Client: The target is a stress-response A/B barrel domain-containing protein.

Target sequence: MIRHIVFFSATNPDDVERIREGLMMLASIPHSTHFEVGRNLQSDAISAERVDLVVYAEFTDETALAAYKADPIYADCIALVRPLRELRIAADFKSD

Starting minibinder: NRIVRKAERILRAAERLARAARKAGVNVKFASVFVGIIERQVKRARTSDREEQKRLLRVVKIAYRGTKSDVKKERKKFLAALQ

The two are predicted to dock like this:
């Protein structure tokens, strides 16, 4: 099982909801076994980087993850989000 | 084709909404991005099988919610700026 985590921040705070609405389109891509977009609780005071939104998704394997990223809806989402976001940090890891 | 016709109706509603808001002076630059996404999915749906059409209709509905939400937000900003 692959755990896929992506952190986002908006350059303009007014754009957080716009980014979130765009990210929600990714829920329509069939290759994940779990998908959600969360709003950061802002509970951590240590990090200098602001994080507004988190995408969390699960995939059976790397083939499913690759198919998700290759879907036309993924490209549409990137095009909408990229001009609005400042931070994008992603990590993928295998769960035991 | 009922699924494609539904998606086309949503596209027309989104276009009418953005056009009416722009005519009223509301900034529709971002809402228009969602309208463009809807249009792209309608075009894809016209040449797709039934299962893909169902998926694309879901995307169209999500993007329409985005259109409405952005127009509402920008209308509120516009009205506040008049005060």
């Amino acid at each position: 099982m692959i755990r896929h985590i992506v952190f986002f921040s908006a350059t303009n705070p007014d754009d957080v909801e716009r980014i979130r609405e765009g990210l929600m389109m990714l829920a329509s891509i069939p290759h994940s076994t779990h998908f959600e977009v969360g709003r950061n609780l802002q509970s951590d005071a240590i990090s200098a980087e602001r994080v507004d939104l988190v995408v969390y998704a699960e995939f059976t394997d790397e083939t499913a993850l690759a198919a998700y990223k290759a879907d036309p809806i993924y490209a549409d989402c990137i095009a909408l989000v990229r001009p609005l976001r400042e931070l994008r940090i992603a990590a993928d890891f295998k769960s035991d | 084709n009922r699924i494609v016709r539904k998606a086309e109706r949503i596209l027309r509603a989104a276009e009418r909404l953005a056009r009416a808001a722009r005519k009223a002076g509301v900034n529709v630059k971002f809402a228009s991005v969602f309208v463009g996404i809807i249009e792209r999915q309608v075009k894809r749906a016209r040449t797709s099988d039934r299962e893909e059409q169902k998926r694309l209709l879901r995307v169209v509905k999500i993007a329409y919610r985005g259109t409405k939400s952005d127009v509402k937000k920008e209308r509120k900003k516009f009205l506040a700026a008049l005060q």

Consultant: The structures, and every verdict on whether an edit strengthens, weakens or preserves binding, are computed rather than measured.

Client: Which better describes the binder's F30D variant: a stronger binder than the starting design, or a weaker one?

Consultant: A far weaker one, by prediction. In the binder's second helix, F30 rests against the target's R18, L80 and L84. Aspartate forms a salt bridge with R18, but gives up both leucines and sits near the target's like-charged D15. The new ion pair probably cannot repay the lost hydrophobic packing. The starting design remains the incumbent.

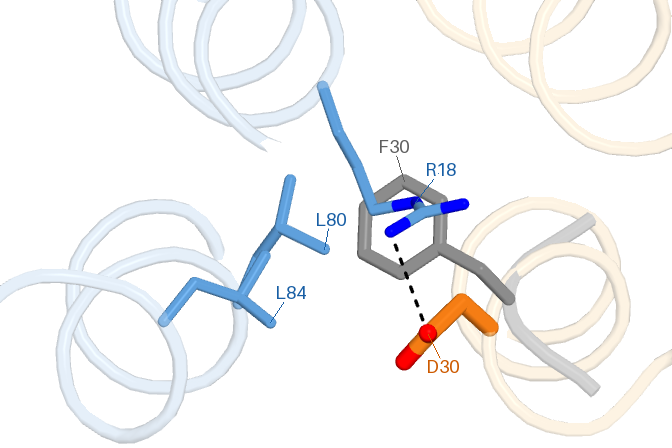
F30D beside target residues R18, L80 and L84, with the old side chain gray, the new one orange and the target's residues blue. Throughout, dashed lines are the polar contacts of just the one model drawn; some don't hold up in repeat predictions, and the text doesn't count them.

Client: What's the effect of I37W/R55H on binding to the target?

Consultant: Negative, and heavily so in the prediction. The binder's I37 lies against the target's M25 and L80, while R55, in the binder's third helix, touches target residues S28 and P30 and pairs with D71. The variant cannot be placed reliably. Tryptophan may be too bulky, and mostly uncharged histidine may forfeit the salt bridge, but this trial cannot separate the two.

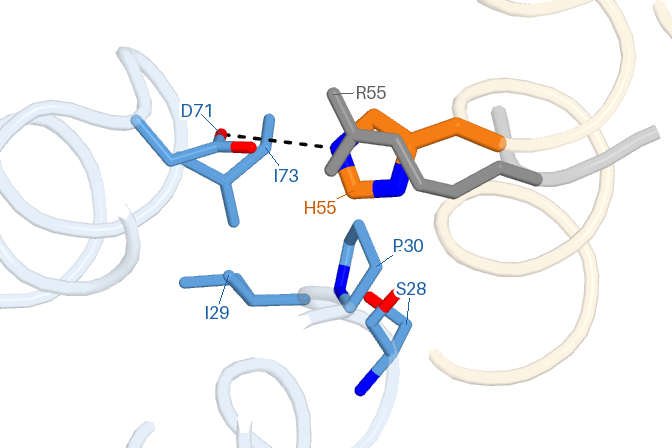
R55H with target residues S28, I29, P30, D71 and I73.

Client: Help me understand the effect of K73F on how well the binder recognises the target.

Consultant: Predicted recognition looks essentially the same. K73, in the third helix, touches the target's D14 and hydrogen-bonds to its backbone, but also lies near the target's positive R18. Phenylalanine keeps only the packing against D14. Losing a hydrogen bond and relieving a repulsion may roughly cancel, and the edit is not kept.

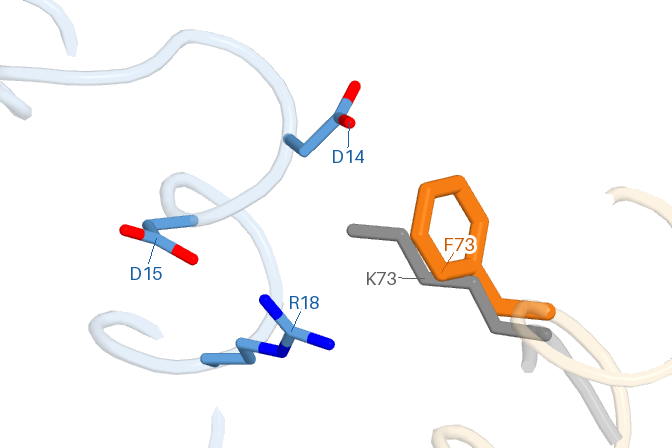
K73F with target residues D14, D15 and R18.

Client: Is binding to the target diminished in the I37F/Q41M variant?

Consultant: Yes, predicted binding is greatly diminished. A rigid ring replaces the isoleucine that fits against the target's M25 and L80, and methionine cannot reproduce the hydrogen bond from the binder's Q41 to the target's D76. No dependable arrangement of the complex emerges, so crowding and the missing bond are only possible causes.

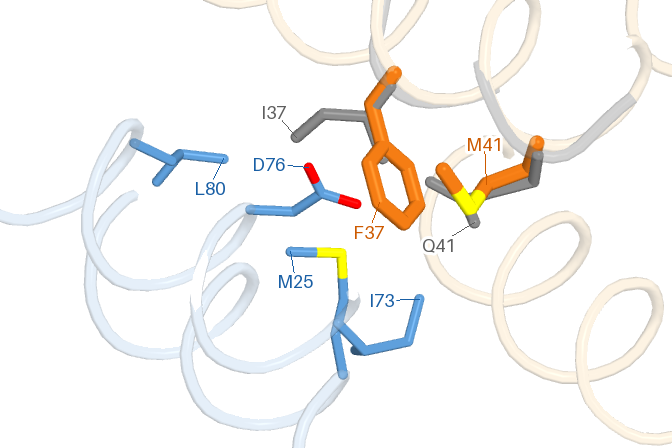
I37F/Q41M laid onto the incumbent's pose, with target residues M25, I73, D76 and L80.

Client: Would R44D tighten or loosen the grip on the target?

Consultant: Loosen it sharply, the prediction says. R44, in the second helix, makes a salt bridge with the target's D76, whereas aspartate finds no lasting partner. The binder's R40 and Q41 also engage D76, so the reversal probably disrupts a polar cluster suited to that negative charge.

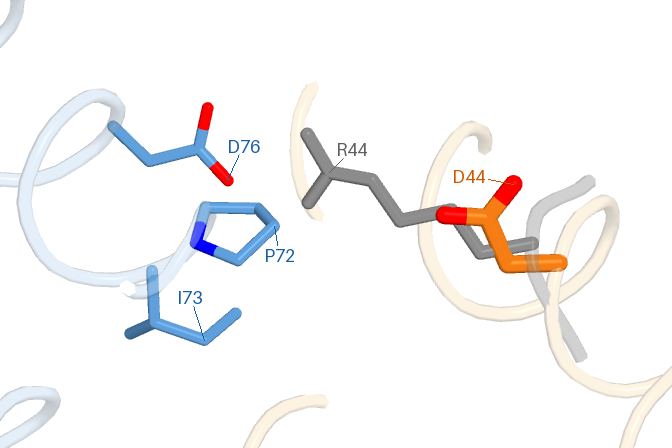
R44D with target residues P72, I73 and D76.

Client: Tag the E74W variant with one of: better, worse, tie.

Consultant: Worse, by a wide predicted margin. E74, in the third helix, pairs with the target's R18. Tryptophan lies against that arginine instead, and the binder's K73 no longer sits close to it. Neither change rescues the design, which suggests that the negative charge at position 74 matters more than a broad contact surface.

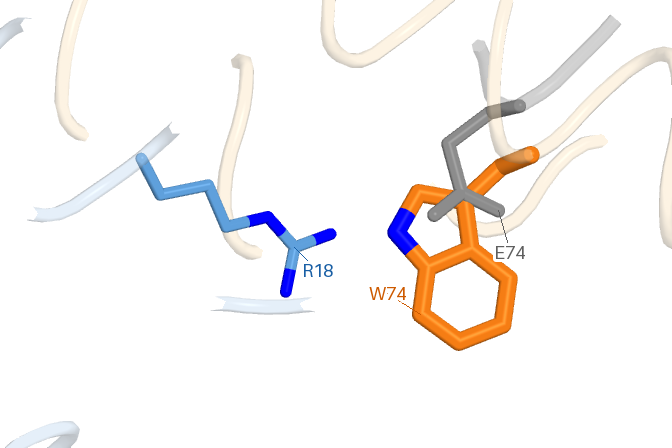
E74W with target residue R18.

Client: Is F30D/R40D a stronger binder than the incumbent, or a weaker one?

Consultant: A much weaker one, as computed, with no trustworthy placement on the target. Besides removing the ring that meets the target's R18, L80 and L84, it reverses the charge of the binder's R40, a salt-bridge partner of the target's D76. That reversal looks unfavorable, but F30D is already very damaging alone, so the cost of R40D is unknown.

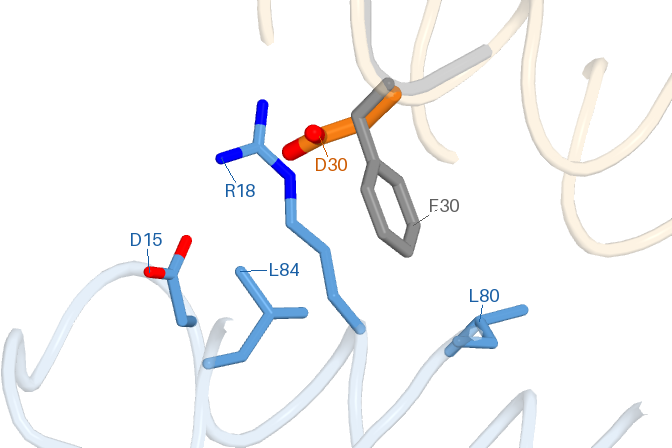
F30D, with the variant laid onto the incumbent's pose, beside target residues D15, R18, L80 and L84.

Client: What does F30Y/Q41T do to binding?

Consultant: Negative, with a clear predicted loss. Tyrosine still reaches the target's R18 and L84 but not L80, and the shorter threonine loses the hydrogen bond to the target's D76. Elsewhere, the binder's R44 picks up the target's P72, and the binder's K77 comes near the like-charged R18. Either lost contact, or that repulsion, could contribute.

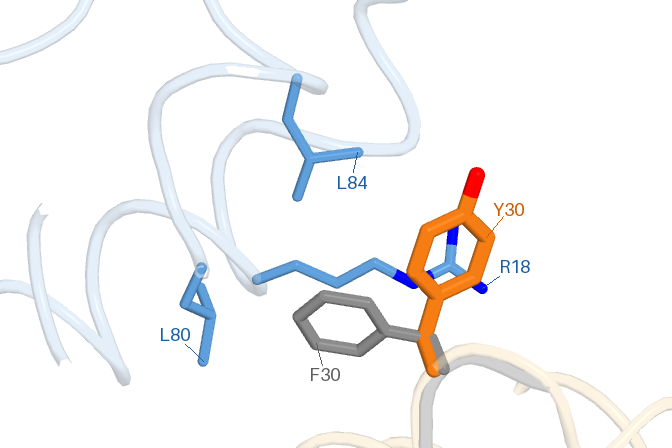
F30Y with target residues R18, L80 and L84.

Client: How does R58N affect recognition of the target?

Consultant: Recognition is predicted to stay much the same. Arginine and asparagine alike only graze the target's S28 from the third helix, although the binder's R55 loses its own contact with that serine. Position 58 appears peripheral, and the starting design is still the incumbent.

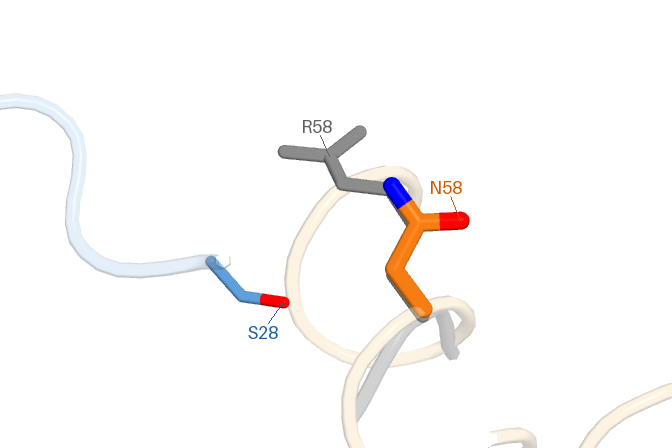
R58N with target residue S28.

Client: Is binding diminished in the V59W variant?

Consultant: Yes, severely, according to the prediction. V59, in the third helix, nestles against the target's M25 and I73. With tryptophan there is no reliable bound structure to inspect. A plausible inference is that a space suited to a small branched side chain cannot hold a double ring, however hydrophobic it is.

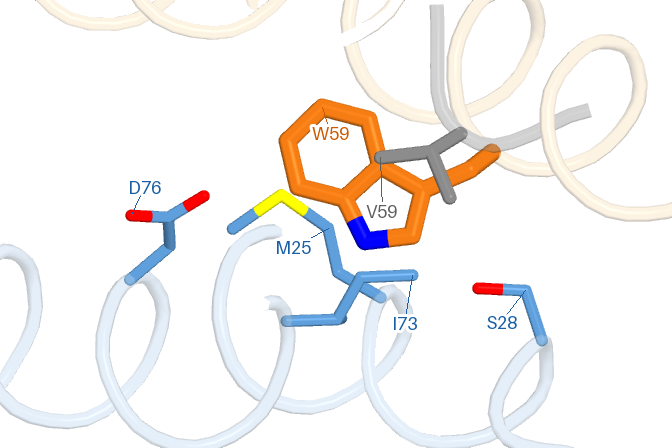
V59W with target residues M25, S28, I73 and D76.

Client: Would G66A tighten or loosen the grip?

Consultant: Tighten it, by prediction. Glycine at this third-helix position hardly reaches the target's E21, while alanine's methyl group rests against it. Alanine also favors a helix more than glycine does, so the gain may come from both filling a small gap and steadying the backbone. G66A is carried forward in the new incumbent.

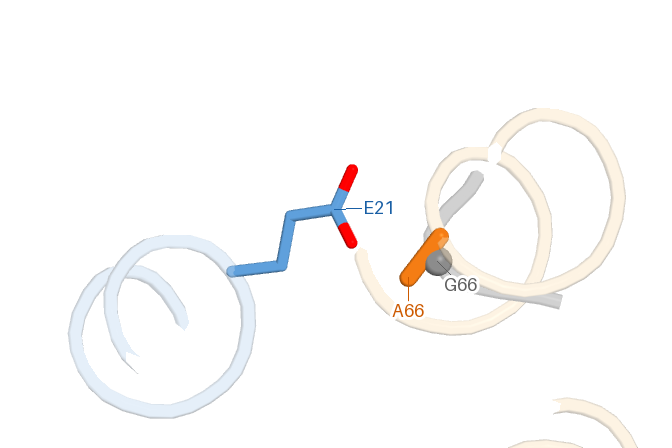
G66A with target residue E21.

Client: Better, worse or tie: how would you tag L56Y/I62V?

Consultant: Better, with a large predicted gain. Both edits sit in the third helix. L56 has no consistent contact with the target, whereas tyrosine reaches the target's I73. Valine at 62 keeps isoleucine's contacts with the target's M24 and M25 in a smaller volume. The added contact is a tempting explanation, but an easier fit at 62 could matter too, and neither edit is tried alone. Both join G66A in the incumbent.

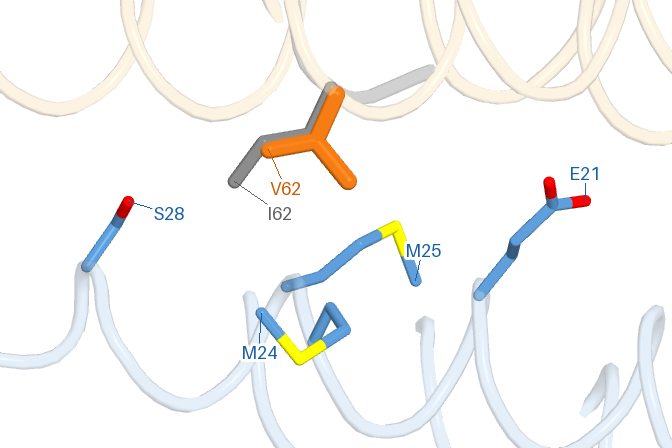
I62V with target residues E21, M24, M25 and S28.

Client: Which describes F34Y/R58A: stronger than that incumbent, or weaker?

Consultant: Far weaker, as modelled. F34, in the second helix, lies against the target's E21 and L80, and tyrosine retains only L80. Alanine at 58 skims the target's S28 just as arginine does. The earlier tolerance of R58N casts suspicion on tyrosine's added hydroxyl, though alanine is a different substitution and the blame stays uncertain.

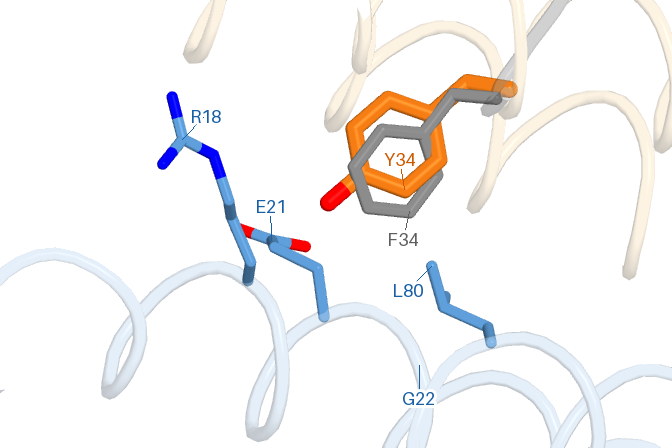
F34Y with target residues R18, E21, G22 and L80.

Client: What's the effect of F30M/I37F?

Consultant: Negative, and the computed drop is large. Methionine at 30 keeps the contacts with the target's R18 and L84. Phenylalanine at 37 keeps the target's M25 and L80 and adds D76 and C77. Around it, the binder's F34 trades the target's E21 for M25, while the binder's V59 and A63 newly meet the target's S28 and M25, respectively. The extra contacts may reflect an interface pushed out of its preferred fit.

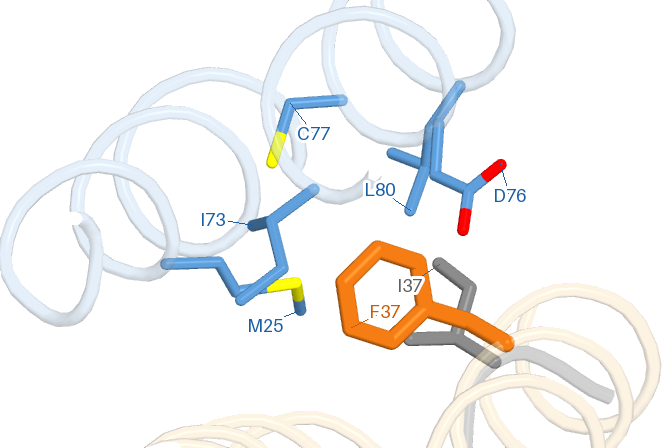
I37F with target residues M25, I73, D76, C77 and L80.

Client: What does F30M alone do to recognition?

Consultant: Predicted recognition is essentially unchanged, so the incumbent stays. Methionine covers the target's R18 and L84 as phenylalanine does, and the binder's F34 gains contact with R18. A flexible hydrophobic chain apparently serves as well as the ring. This also points to I37F as the damaging edit in the previous trial, at least alongside methionine at 30.

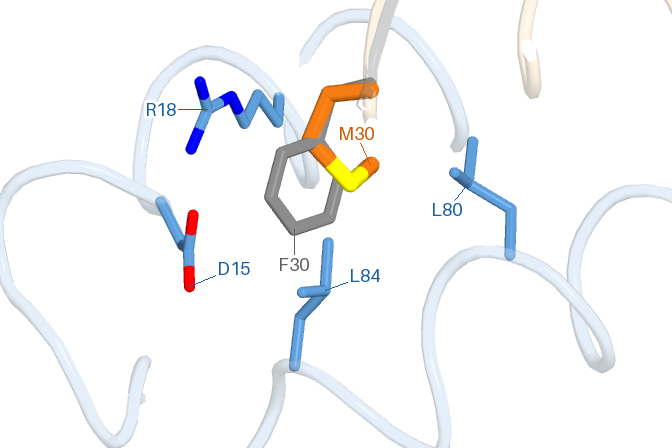
F30M with target residues D15, R18, L80 and L84.

Client: Is binding diminished in the R40K/A63L variant?

Consultant: No, it is expected to hold about level. Lysine preserves the salt bridge to the target's D76, and leucine in the third helix reaches the target's M25, where alanine has no stable contact. Meanwhile, the binder's I37 exchanges M25 for D76, and its F34 exchanges the target's E21 for R18. Gains and losses may balance, and neither edit is kept.

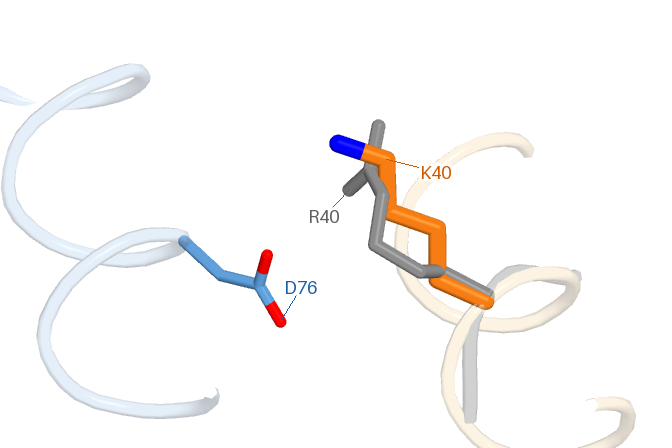
R40K with target residue D76.

Client: Which design is best overall?

Consultant: The one carrying L56Y/I62V/G66A, which is predicted to bind far better than the start and has a confidently modelled interface.

Its sequence is: NRIVRKAERILRAAERLARAARKAGVNVKFASVFVGIIERQVKRARTSDREEQKRYLRVVKVAYRATKSDVKKERKKFLAALQ

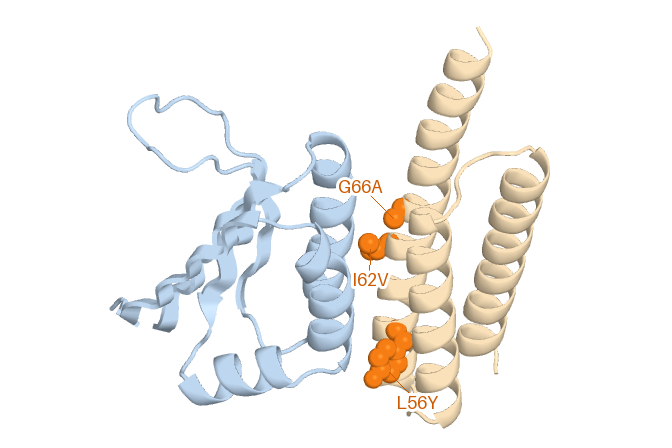
The whole final complex, with the target pale blue, the binder pale orange and the side chains of L56Y/I62V/G66A as orange spheres.

Client: What does this target want from a binder?

Consultant: The predictions favor well-sized hydrophobic side chains on the binder's second and third helices, covering the target's M24, M25, I73, L80 and L84. On the binder, that means phenylalanine or methionine at 30, phenylalanine at 34, and compact branched residues at 37 and 59. They also favor alanine at 66, against the target's E21, and tyrosine at 56 together with valine at 62.

Around that core, they favor complementary polar groups. The target's D76 is met by arginine at 44, glutamine at 41 and a positive residue at 40. The binder's D70 and E74 pair with the target's R18, while its R55 and K77 pair with the target's D71 and D14, respectively. Of these salt bridges, only those at 44 and 74 are probed by single edits.

The predictions argue against aspartate at 30 or 44, bulky rings at 37 or 59, and swapping the acid at 74 for tryptophan. Tyrosine at 30 or 34 is suspect too, though each appears only in a paired edit. Throughout, they favor a close fit and matched charges over simply touching more of the target.